A surface that mixes greasy side chains with charged ones sets a binder two tasks at once: it must cover the nonpolar patches, and it must leave the neighbouring charges with either a partner or access to water. This is the problem posed by a largely helical site on the damage-inducible protein DinB from Acinetobacter, and the binder is a 122-residue nanobody. Every structure and outcome here comes from computation, with no affinity measured.

Target sequence, possibly one domain of the protein: MNFEKLFLYKQWSDQRLFKAIDQIDQVQYLEDYNFAKQQFNHMIIVEELFRSRLENKKTVHTQTNTEFLPSLDELRHRIAESHLWFIEFVQNIQLDQLAEIIHFQFIDKKTGSLSIEEILFHVINHGTYHRGNIAHALHHAQVVHPADTYTVFIHQYEPERRVE

Starting nanobody: QVQLVESGGGSVQAGGSLRLSCAASGSPKDFLIFGWYRQAPGKQRELVAAILDEDFPYYADFVKGRFTISRDNAKNTVYLQMNSLKPEDTAVYYCKALDMPKTKKTKLGRYWGQGTQVTVSS

Predicted structure:
Amino acid sequence: MNFEKLFLYKQWSDQRLFKAIDQIDQVQYLEDYNFAKQQFNHMIIVEELFRSRLENKKTVHTQTNTEFLPSLDELRHRIAESHLWFIEFVQNIQLDQLAEIIHFQFIDKKTGSLSIEEILFHVINHGTYHRGNIAHALHHAQVVHPADTYTVFIHQYEPERRVE
Amino acid sequence: QVQLVESGGGSVQAGGSLRLSCAASGSPKDFLIFGWYRQAPGKQRELVAAILDEDFPYYADFVKGRFTISRDNAKNTVYLQMNSLKPEDTAVYYCKALDMPKTKKTKLGRYWGQGTQVTVSS
Repeated sequence: MNFEKLFLYKQWSDQRLFKAIDQIDQVQYLEDYNFAKQQFNHMIIVEELFRSRLENKKTVHTQTNTEFLPSLDELRHRIAESHLWFIEFVQNIQLDQLAEIIHFQFIDKKTGSLSIEEILFHVINHGTYHRGNIAHALHHAQVVHPADTYTVFIHQYEPERRVE
Repeated sequence: QVQLVESGGGSVQAGGSLRLSCAASGSPKDFLIFGWYRQAPGKQRELVAAILDEDFPYYADFVKGRFTISRDNAKNTVYLQMNSLKPEDTAVYYCKALDMPKTKKTKLGRYWGQGTQVTVSS
């Protein structure tokens, strides 16, 4: 699995949806706007939780959702920081480290473990799930859903691979 | 071969401004992310600002609105406008670029410039 391309894709896809959330008419479509922000915030919290586990550091998060939604500026800062961290992490990891098991405590206080590879896939897959929810809210709010799937990303950077 | 060349460093009084440039040789549309990092003597290199995609900037918290990153994709060049400079900003500033390899390679290219000195005197 090519995590370098996958995390660059995730960065590309997340940013497209973030920009689309910013276009929602907050007066007319407040519920869709708040839902999209909550989904984006949840995705970021999960990434930050797994970053802390990979760094063997204590997390500040006690829940995967928050009662009060962050501003778009806060969400922009946090997701960009997460993108840069994970891209750097996957560029520096050795192939044999992917099988290393990380032990940690979940939010429910129960213990579990995942390999580094399983954590990295989870971050990618979890992000795609919540982007799907956000795309539904964008459609309901009459905002054009950006082309943001993996094949679009690949063909944007290698257009010769798409032949008519 | 990709090369990054920084320019625009120098000495300035506290409160002054400098504009750093980083020109990348190679295909202009292959670079996905540009970043500026700095390293003061005896300290670890730290991220100052990055631009992810064309218009998605990131700034470290210590920037506090004093710096602005921008890019010119036609020239494959990234800029860092540094205003309200403080003595704490004294460091070697490095440009970093990530590119998408042409063809079917699986590794992203990661490139660093040689650095440009910024000195801010009291």

Residues are numbered sequentially along each chain, without antibody numbering conventions. In the starting model, the binder's CDR2 loop lies against the target's Gln15, Ala80 and Leu84, while CDR1 and CDR3 reach the target's Leu8 and Tyr157. Each trial mutates the binder and is compared with the reference, the best design so far.

The first trial puts valine in place of Leu32 in CDR1 and isoleucine in place of Phe56 in CDR2, and versus the reference it is predicted to bind worse. Val32 still touches the target's Leu8 and Tyr157. The phenylalanine, however, spreads across the target's Gln15, Phe18, Arg76, Ile79 and Ala80, whereas isoleucine reaches only Gln15. Polar links to the target's Glu81 and Glu88 also disappear. Losing the ring is a plausible cause, but this pair cannot separate the mutations. Neither is kept.

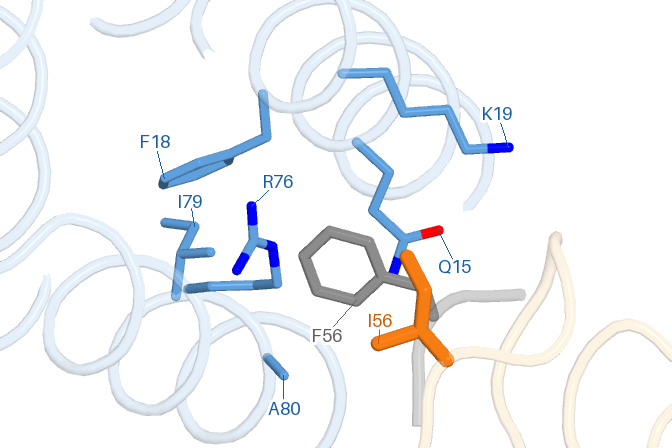
Isoleucine in place of Phe56 near the target's Gln15, Phe18, Arg76, Ile79 and Ala80, with the old side chain gray, the new one orange and target residues blue. The close-ups each come from a single predicted structure, whose polar contacts are dashed; only those that persist from model to model count as bonds in the text.

Given leucine in place of Tyr58 in CDR2, the binder is expected to hold the target less strongly. Both side chains rest on the target's His77, Ala80, Glu81 and Leu84, but leucine cannot make tyrosine's hydrogen bond to Glu81. New hydrogen bonds elsewhere do not compensate. A flat ring with a polar tip probably suits this half-polar patch better, and Tyr58 stays.

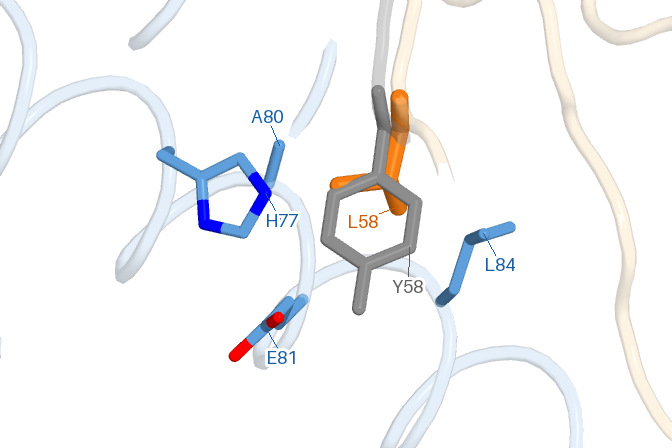
Leucine in place of Tyr58, with the target's His77, Ala80, Glu81 and Leu84.

What leucine in place of Ile33 in CDR1, together with histidine in place of Lys96 in CDR3, does to predicted binding is reduce it sharply. In the reference, Ile33 only grazes the target's Leu8, Gln11, Leu84 and Ile87, while Lys96 forms a salt bridge with the target's Glu88. Histidine, shorter and mostly neutral, would be a poor substitute in that bridge. The variant has no reliable pose, however, so neither mutation can be singled out. Both are dropped.

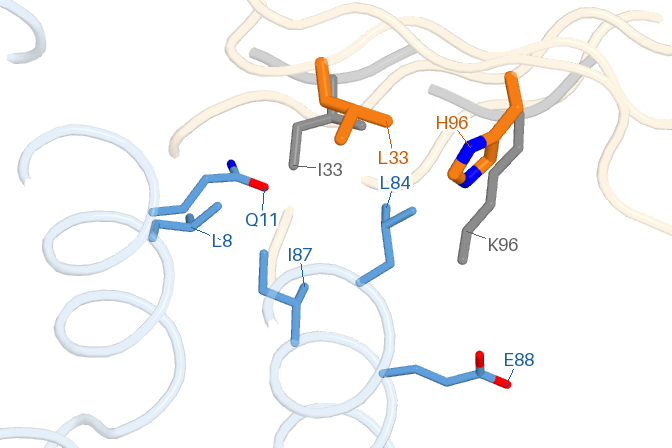
Leucine in place of Ile33 and histidine in place of Lys96, with the target's Leu8, Gln11, Leu84, Ile87 and Glu88.

Versus the reference, isoleucine in place of Tyr59 in CDR2 is predicted to bind better. Old and new side chains alike barely reach the target's His77, so the contacts do not explain the gain. The design with Ile59 becomes the reference.

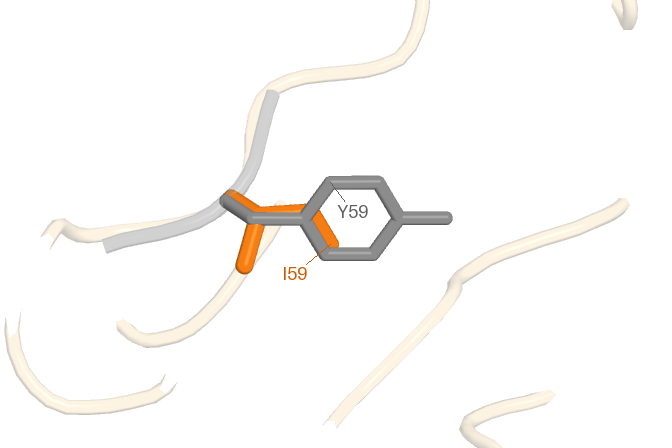
Isoleucine in place of Tyr59, with no target residue close enough to draw.

With proline in place of Ala50 in CDR2, the binder is expected to bind much less strongly. Alanine's methyl group sits against the target's Leu84, and with proline no dependable complex emerges. Proline restricts the backbone and lacks an amide hydrogen, so it may distort the strand leading into the loop. Ala50 is retained.

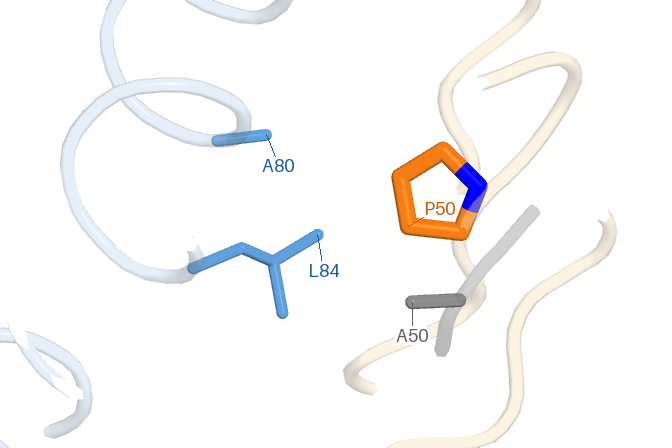
Proline in place of Ala50, with the target's Ala80 and Leu84.

The effect of arginine in place of Tyr58, combined with isoleucine in place of Leu108 in CDR3, is a large drop in predicted binding. In the reference, Leu108 touches the target's Glu4, Leu8 and Gln91, and its backbone hydrogen-bonds to Glu4. Arginine might in principle pair with the target's Glu81, but it would also bring a charge to the nonpolar Ala80 and Leu84 that Tyr58 covers. With no trustworthy pose and two mutations, that explanation remains a guess. The reference stands.

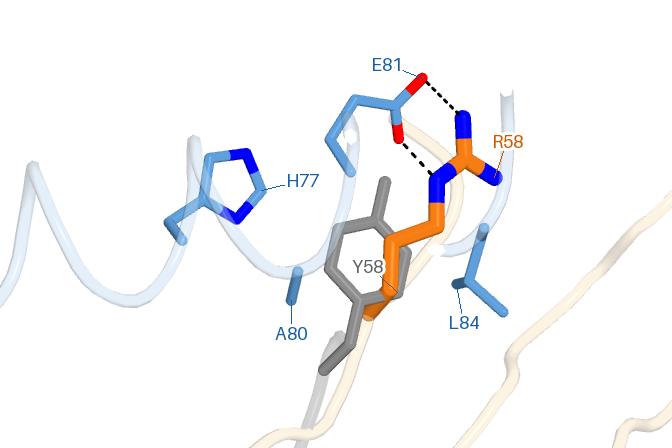
Arginine in place of Tyr58, with the target's His77, Ala80, Glu81 and Leu84.

Against the reference, isoleucine in place of Leu32 is predicted to bind about equally well. It keeps the contacts with the target's Leu8 and Tyr157, and the binder's Asp53 gains a hydrogen bond to Tyr157 without evident benefit. This patch seems to accept either branching pattern in a side chain of this size. A tie does not displace the reference, so Leu32 stays.

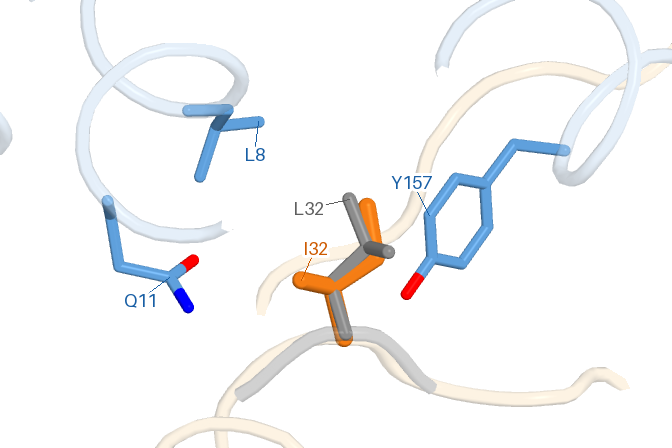
Isoleucine in place of Leu32, with the target's Leu8, Gln11 and Tyr157.

If the binder takes tyrosine in place of Asp53 in CDR2 and threonine in place of Lys102 in CDR3, it is expected to bind more strongly. Asp53, salt-bridged to the target's Lys19 at the start, hardly touches it in the current reference. Tyrosine lies against the target's Trp12, Gln15 and Arg16 and hydrogen-bonds to Trp12 and Gln156. Thr102 settles against the target's Glu158, which lysine only brushed. CDR1 also engages further, as the backbones of the binder's Asp30 and Leu32 bond to the target's Tyr157 and Gln11, respectively. Tyrosine's mix of ring and hydroxyl offers an attractive explanation, but the credit belongs to the pair, and both are carried forward.

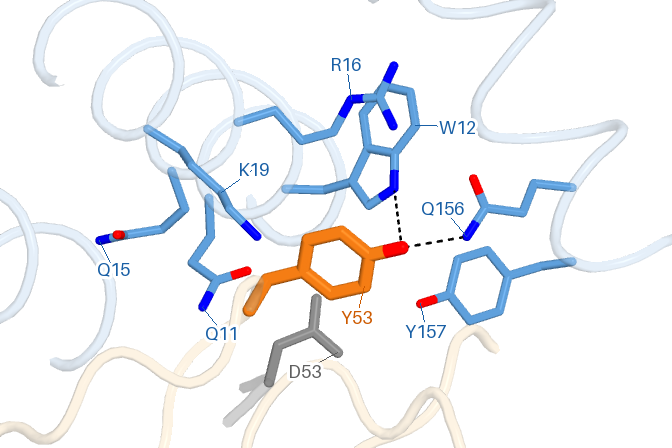
Tyrosine in place of Asp53, with the target's Trp12, Gln15, Arg16, Lys19 and Gln156.

What isoleucine in place of Phe56 does on its own to predicted binding is reduce it. The ring now lies on the target's Arg76, His77 and Ala80, while isoleucine touches Gln15 and Arg76 and loses the other two. The binder's Tyr58 regains a hydrogen bond to the target's Glu81, but that is not enough. As in the first trial, a broad aromatic face seems to cover this helix better, and Phe56 stays.

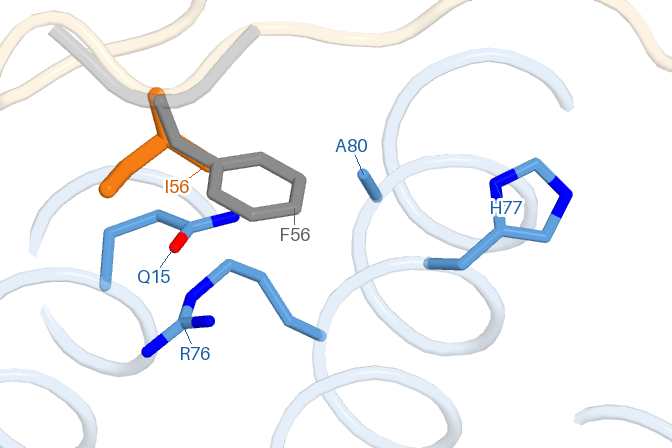
Isoleucine in place of Phe56, with the target's Gln15, Arg76, His77 and Ala80.

Versus the reference, valine in place of Met100 in CDR3 is predicted to bind about as well. Methionine contacts the target's Phe153, Ile154, Tyr157 and Glu158. The shorter valine keeps Phe153 and Tyr157 and picks up Lys5. Covering those aromatic rings may matter more than methionine's extra reach. The reference keeps Met100.

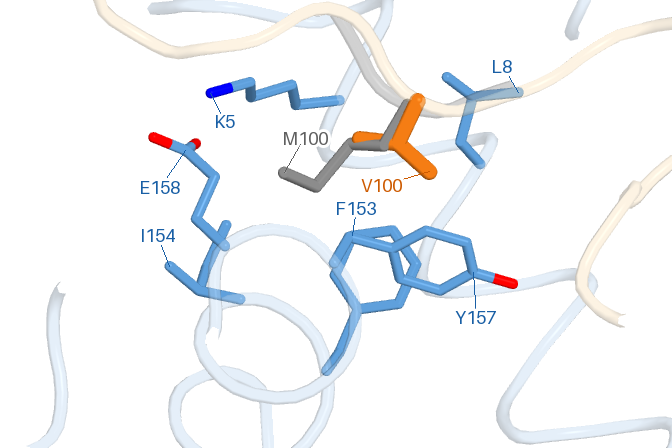
Valine in place of Met100, with the target's Lys5, Phe153, Ile154, Tyr157 and Glu158.

Given aspartate in place of Pro101 in CDR3, the binder is expected to bind far less strongly. Proline rests against the target's Lys5. Aspartate, despite its complementary charge, finds no stable contact. The binder's Met100 also loses the target's Ile154 and Glu158, and the backbone bond from its Asp30 to the target's Tyr157 breaks. Proline's rigidity probably helps position the loop, so it stays.

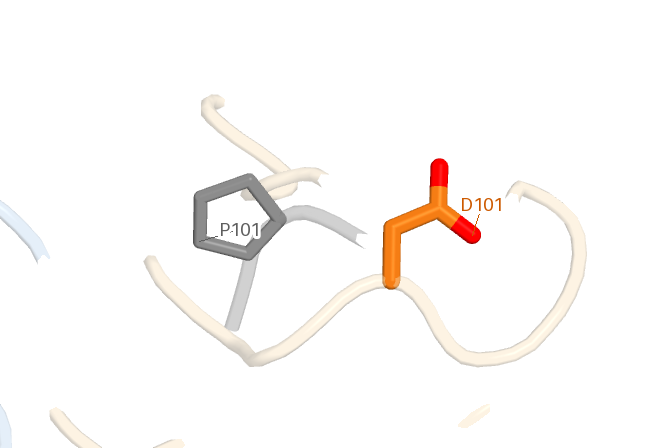
Aspartate in place of Pro101, with the old binder laid onto the new pose and no target residue close enough to draw.

Restoring tyrosine in place of Ile59 while putting isoleucine in place of Met100 does essentially nothing to predicted binding. Position 59 barely meets the target's His77 either way. Ile100 keeps the target's Phe153 and Tyr157, as valine did, and trades Ile154 and Glu158 for Leu8. The earlier advantage of Ile59 is not visible here, perhaps because it depends on context or the two mutations offset each other. Neither is adopted.

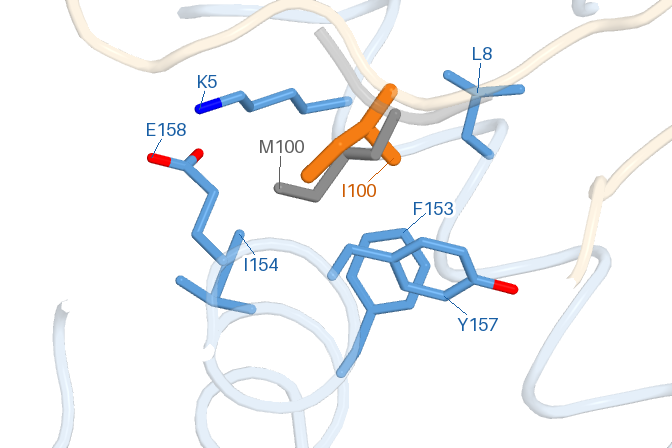
Isoleucine in place of Met100, with the target's Leu8, Phe153, Ile154, Tyr157 and Glu158.

Compared with the reference, glycine in place of Lys105 in CDR3 is predicted to bind better. Neither residue makes lasting contact with the target. Elsewhere, the binder's Asp30 gains a hydrogen bond to the target's Gln156, and its Met100 reaches the target's Lys5. The effect is presumably indirect, with glycine's backbone freedom or the removal of a charge letting the loops settle. Gly105 joins the reference.

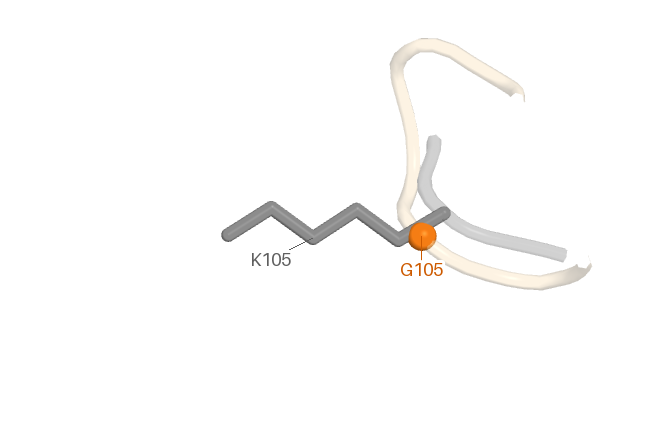
Glycine in place of Lys105, with no target residue close enough to draw.

With isoleucine alone in place of Leu108, the binder is expected to bind about as strongly. By now leucine only skims the target's Glu4, and isoleucine makes no persistent contact, so little is at stake. This points toward Arg58 as the trouble in the earlier pair, although Leu108 was more engaged then. The reference is unchanged.

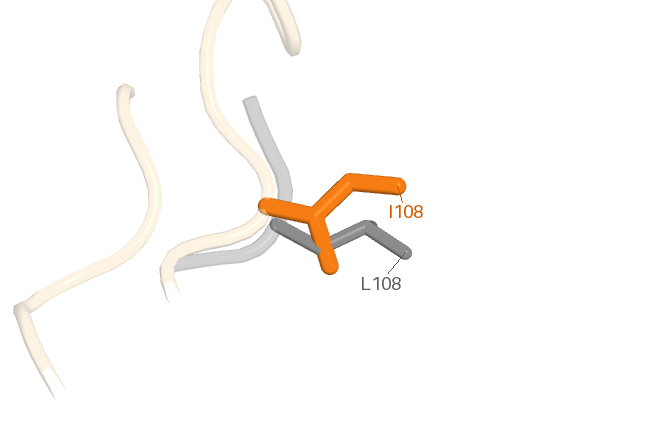
Isoleucine in place of Leu108, with no target residue close enough to draw.

What glycine in place of Asp30 in CDR1 does to predicted binding is weaken it. Aspartate hydrogen-bonds to the target's Gln156, lies against Tyr157 and bonds to it through the backbone. Glycine holds none of these contacts, and the pose shifts: the binder's Leu32 loses the target's Trp12 and Phe153, and its Tyr53 loses the hydrogen bond to Trp12. Asp30 appears to anchor this edge of the interface and is kept.

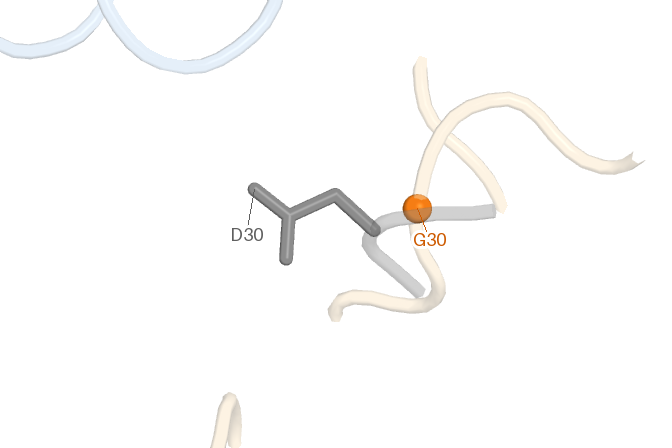
Glycine in place of Asp30, with the old binder laid onto the new pose and no target residue close enough to draw.

The best design overall carries Tyr53, Ile59, Thr102 and Gly105. It is predicted to bind far better than the starting nanobody, and its interface is modelled with confidence.

Final nanobody: QVQLVESGGGSVQAGGSLRLSCAASGSPKDFLIFGWYRQAPGKQRELVAAILYEDFPYIADFVKGRFTISRDNAKNTVYLQMNSLKPEDTAVYYCKALDMPTTKGTKLGRYWGQGTQVTVSS

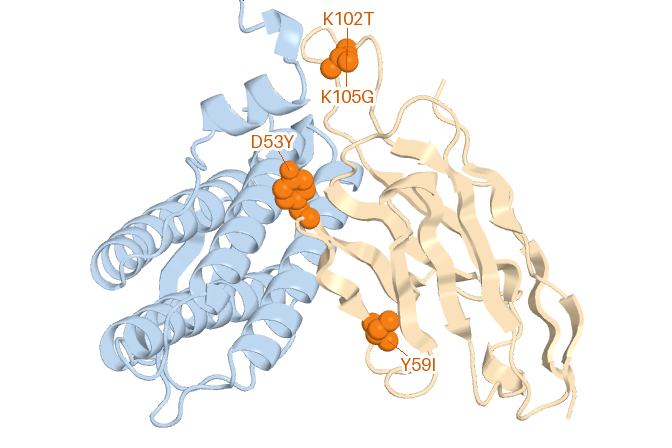
The whole final complex, with the target pale blue, the binder pale orange and side chains that differ from the start as orange spheres.

The predictions favor a binder that covers this target's nonpolar patches while meeting their polar borders. Along the target's helix from Arg76 to Leu84, they favor the aromatic Phe56 and Tyr58 over aliphatic replacements. Near the target's Trp12, Gln15 and Arg16, they favor Tyr53, tested only alongside Thr102. The target's Leu8, Phe153 and Tyr157 suit aliphatic side chains: leucine or isoleucine at binder position 32, and methionine, valine or isoleucine at 100. At the rim, the binder's Asp30 bonds to the target's Gln156 and Tyr157. In the final model, the binder's Glu54, Thr103 and Arg110 add polar links to the target's Lys19, Glu158 and Glu4, respectively, though none of them was varied.

Loop shape also seems to count, since the predictions favor keeping the binder's Pro101 and placing glycine at 105. They argue against proline at 50, glycine at 30, aspartate at 101, the pairing of Leu33 with His96 and, less certainly, arginine at 58. A nearby opposite charge on the target is not, in these models, reason enough to give up a side chain that already fits.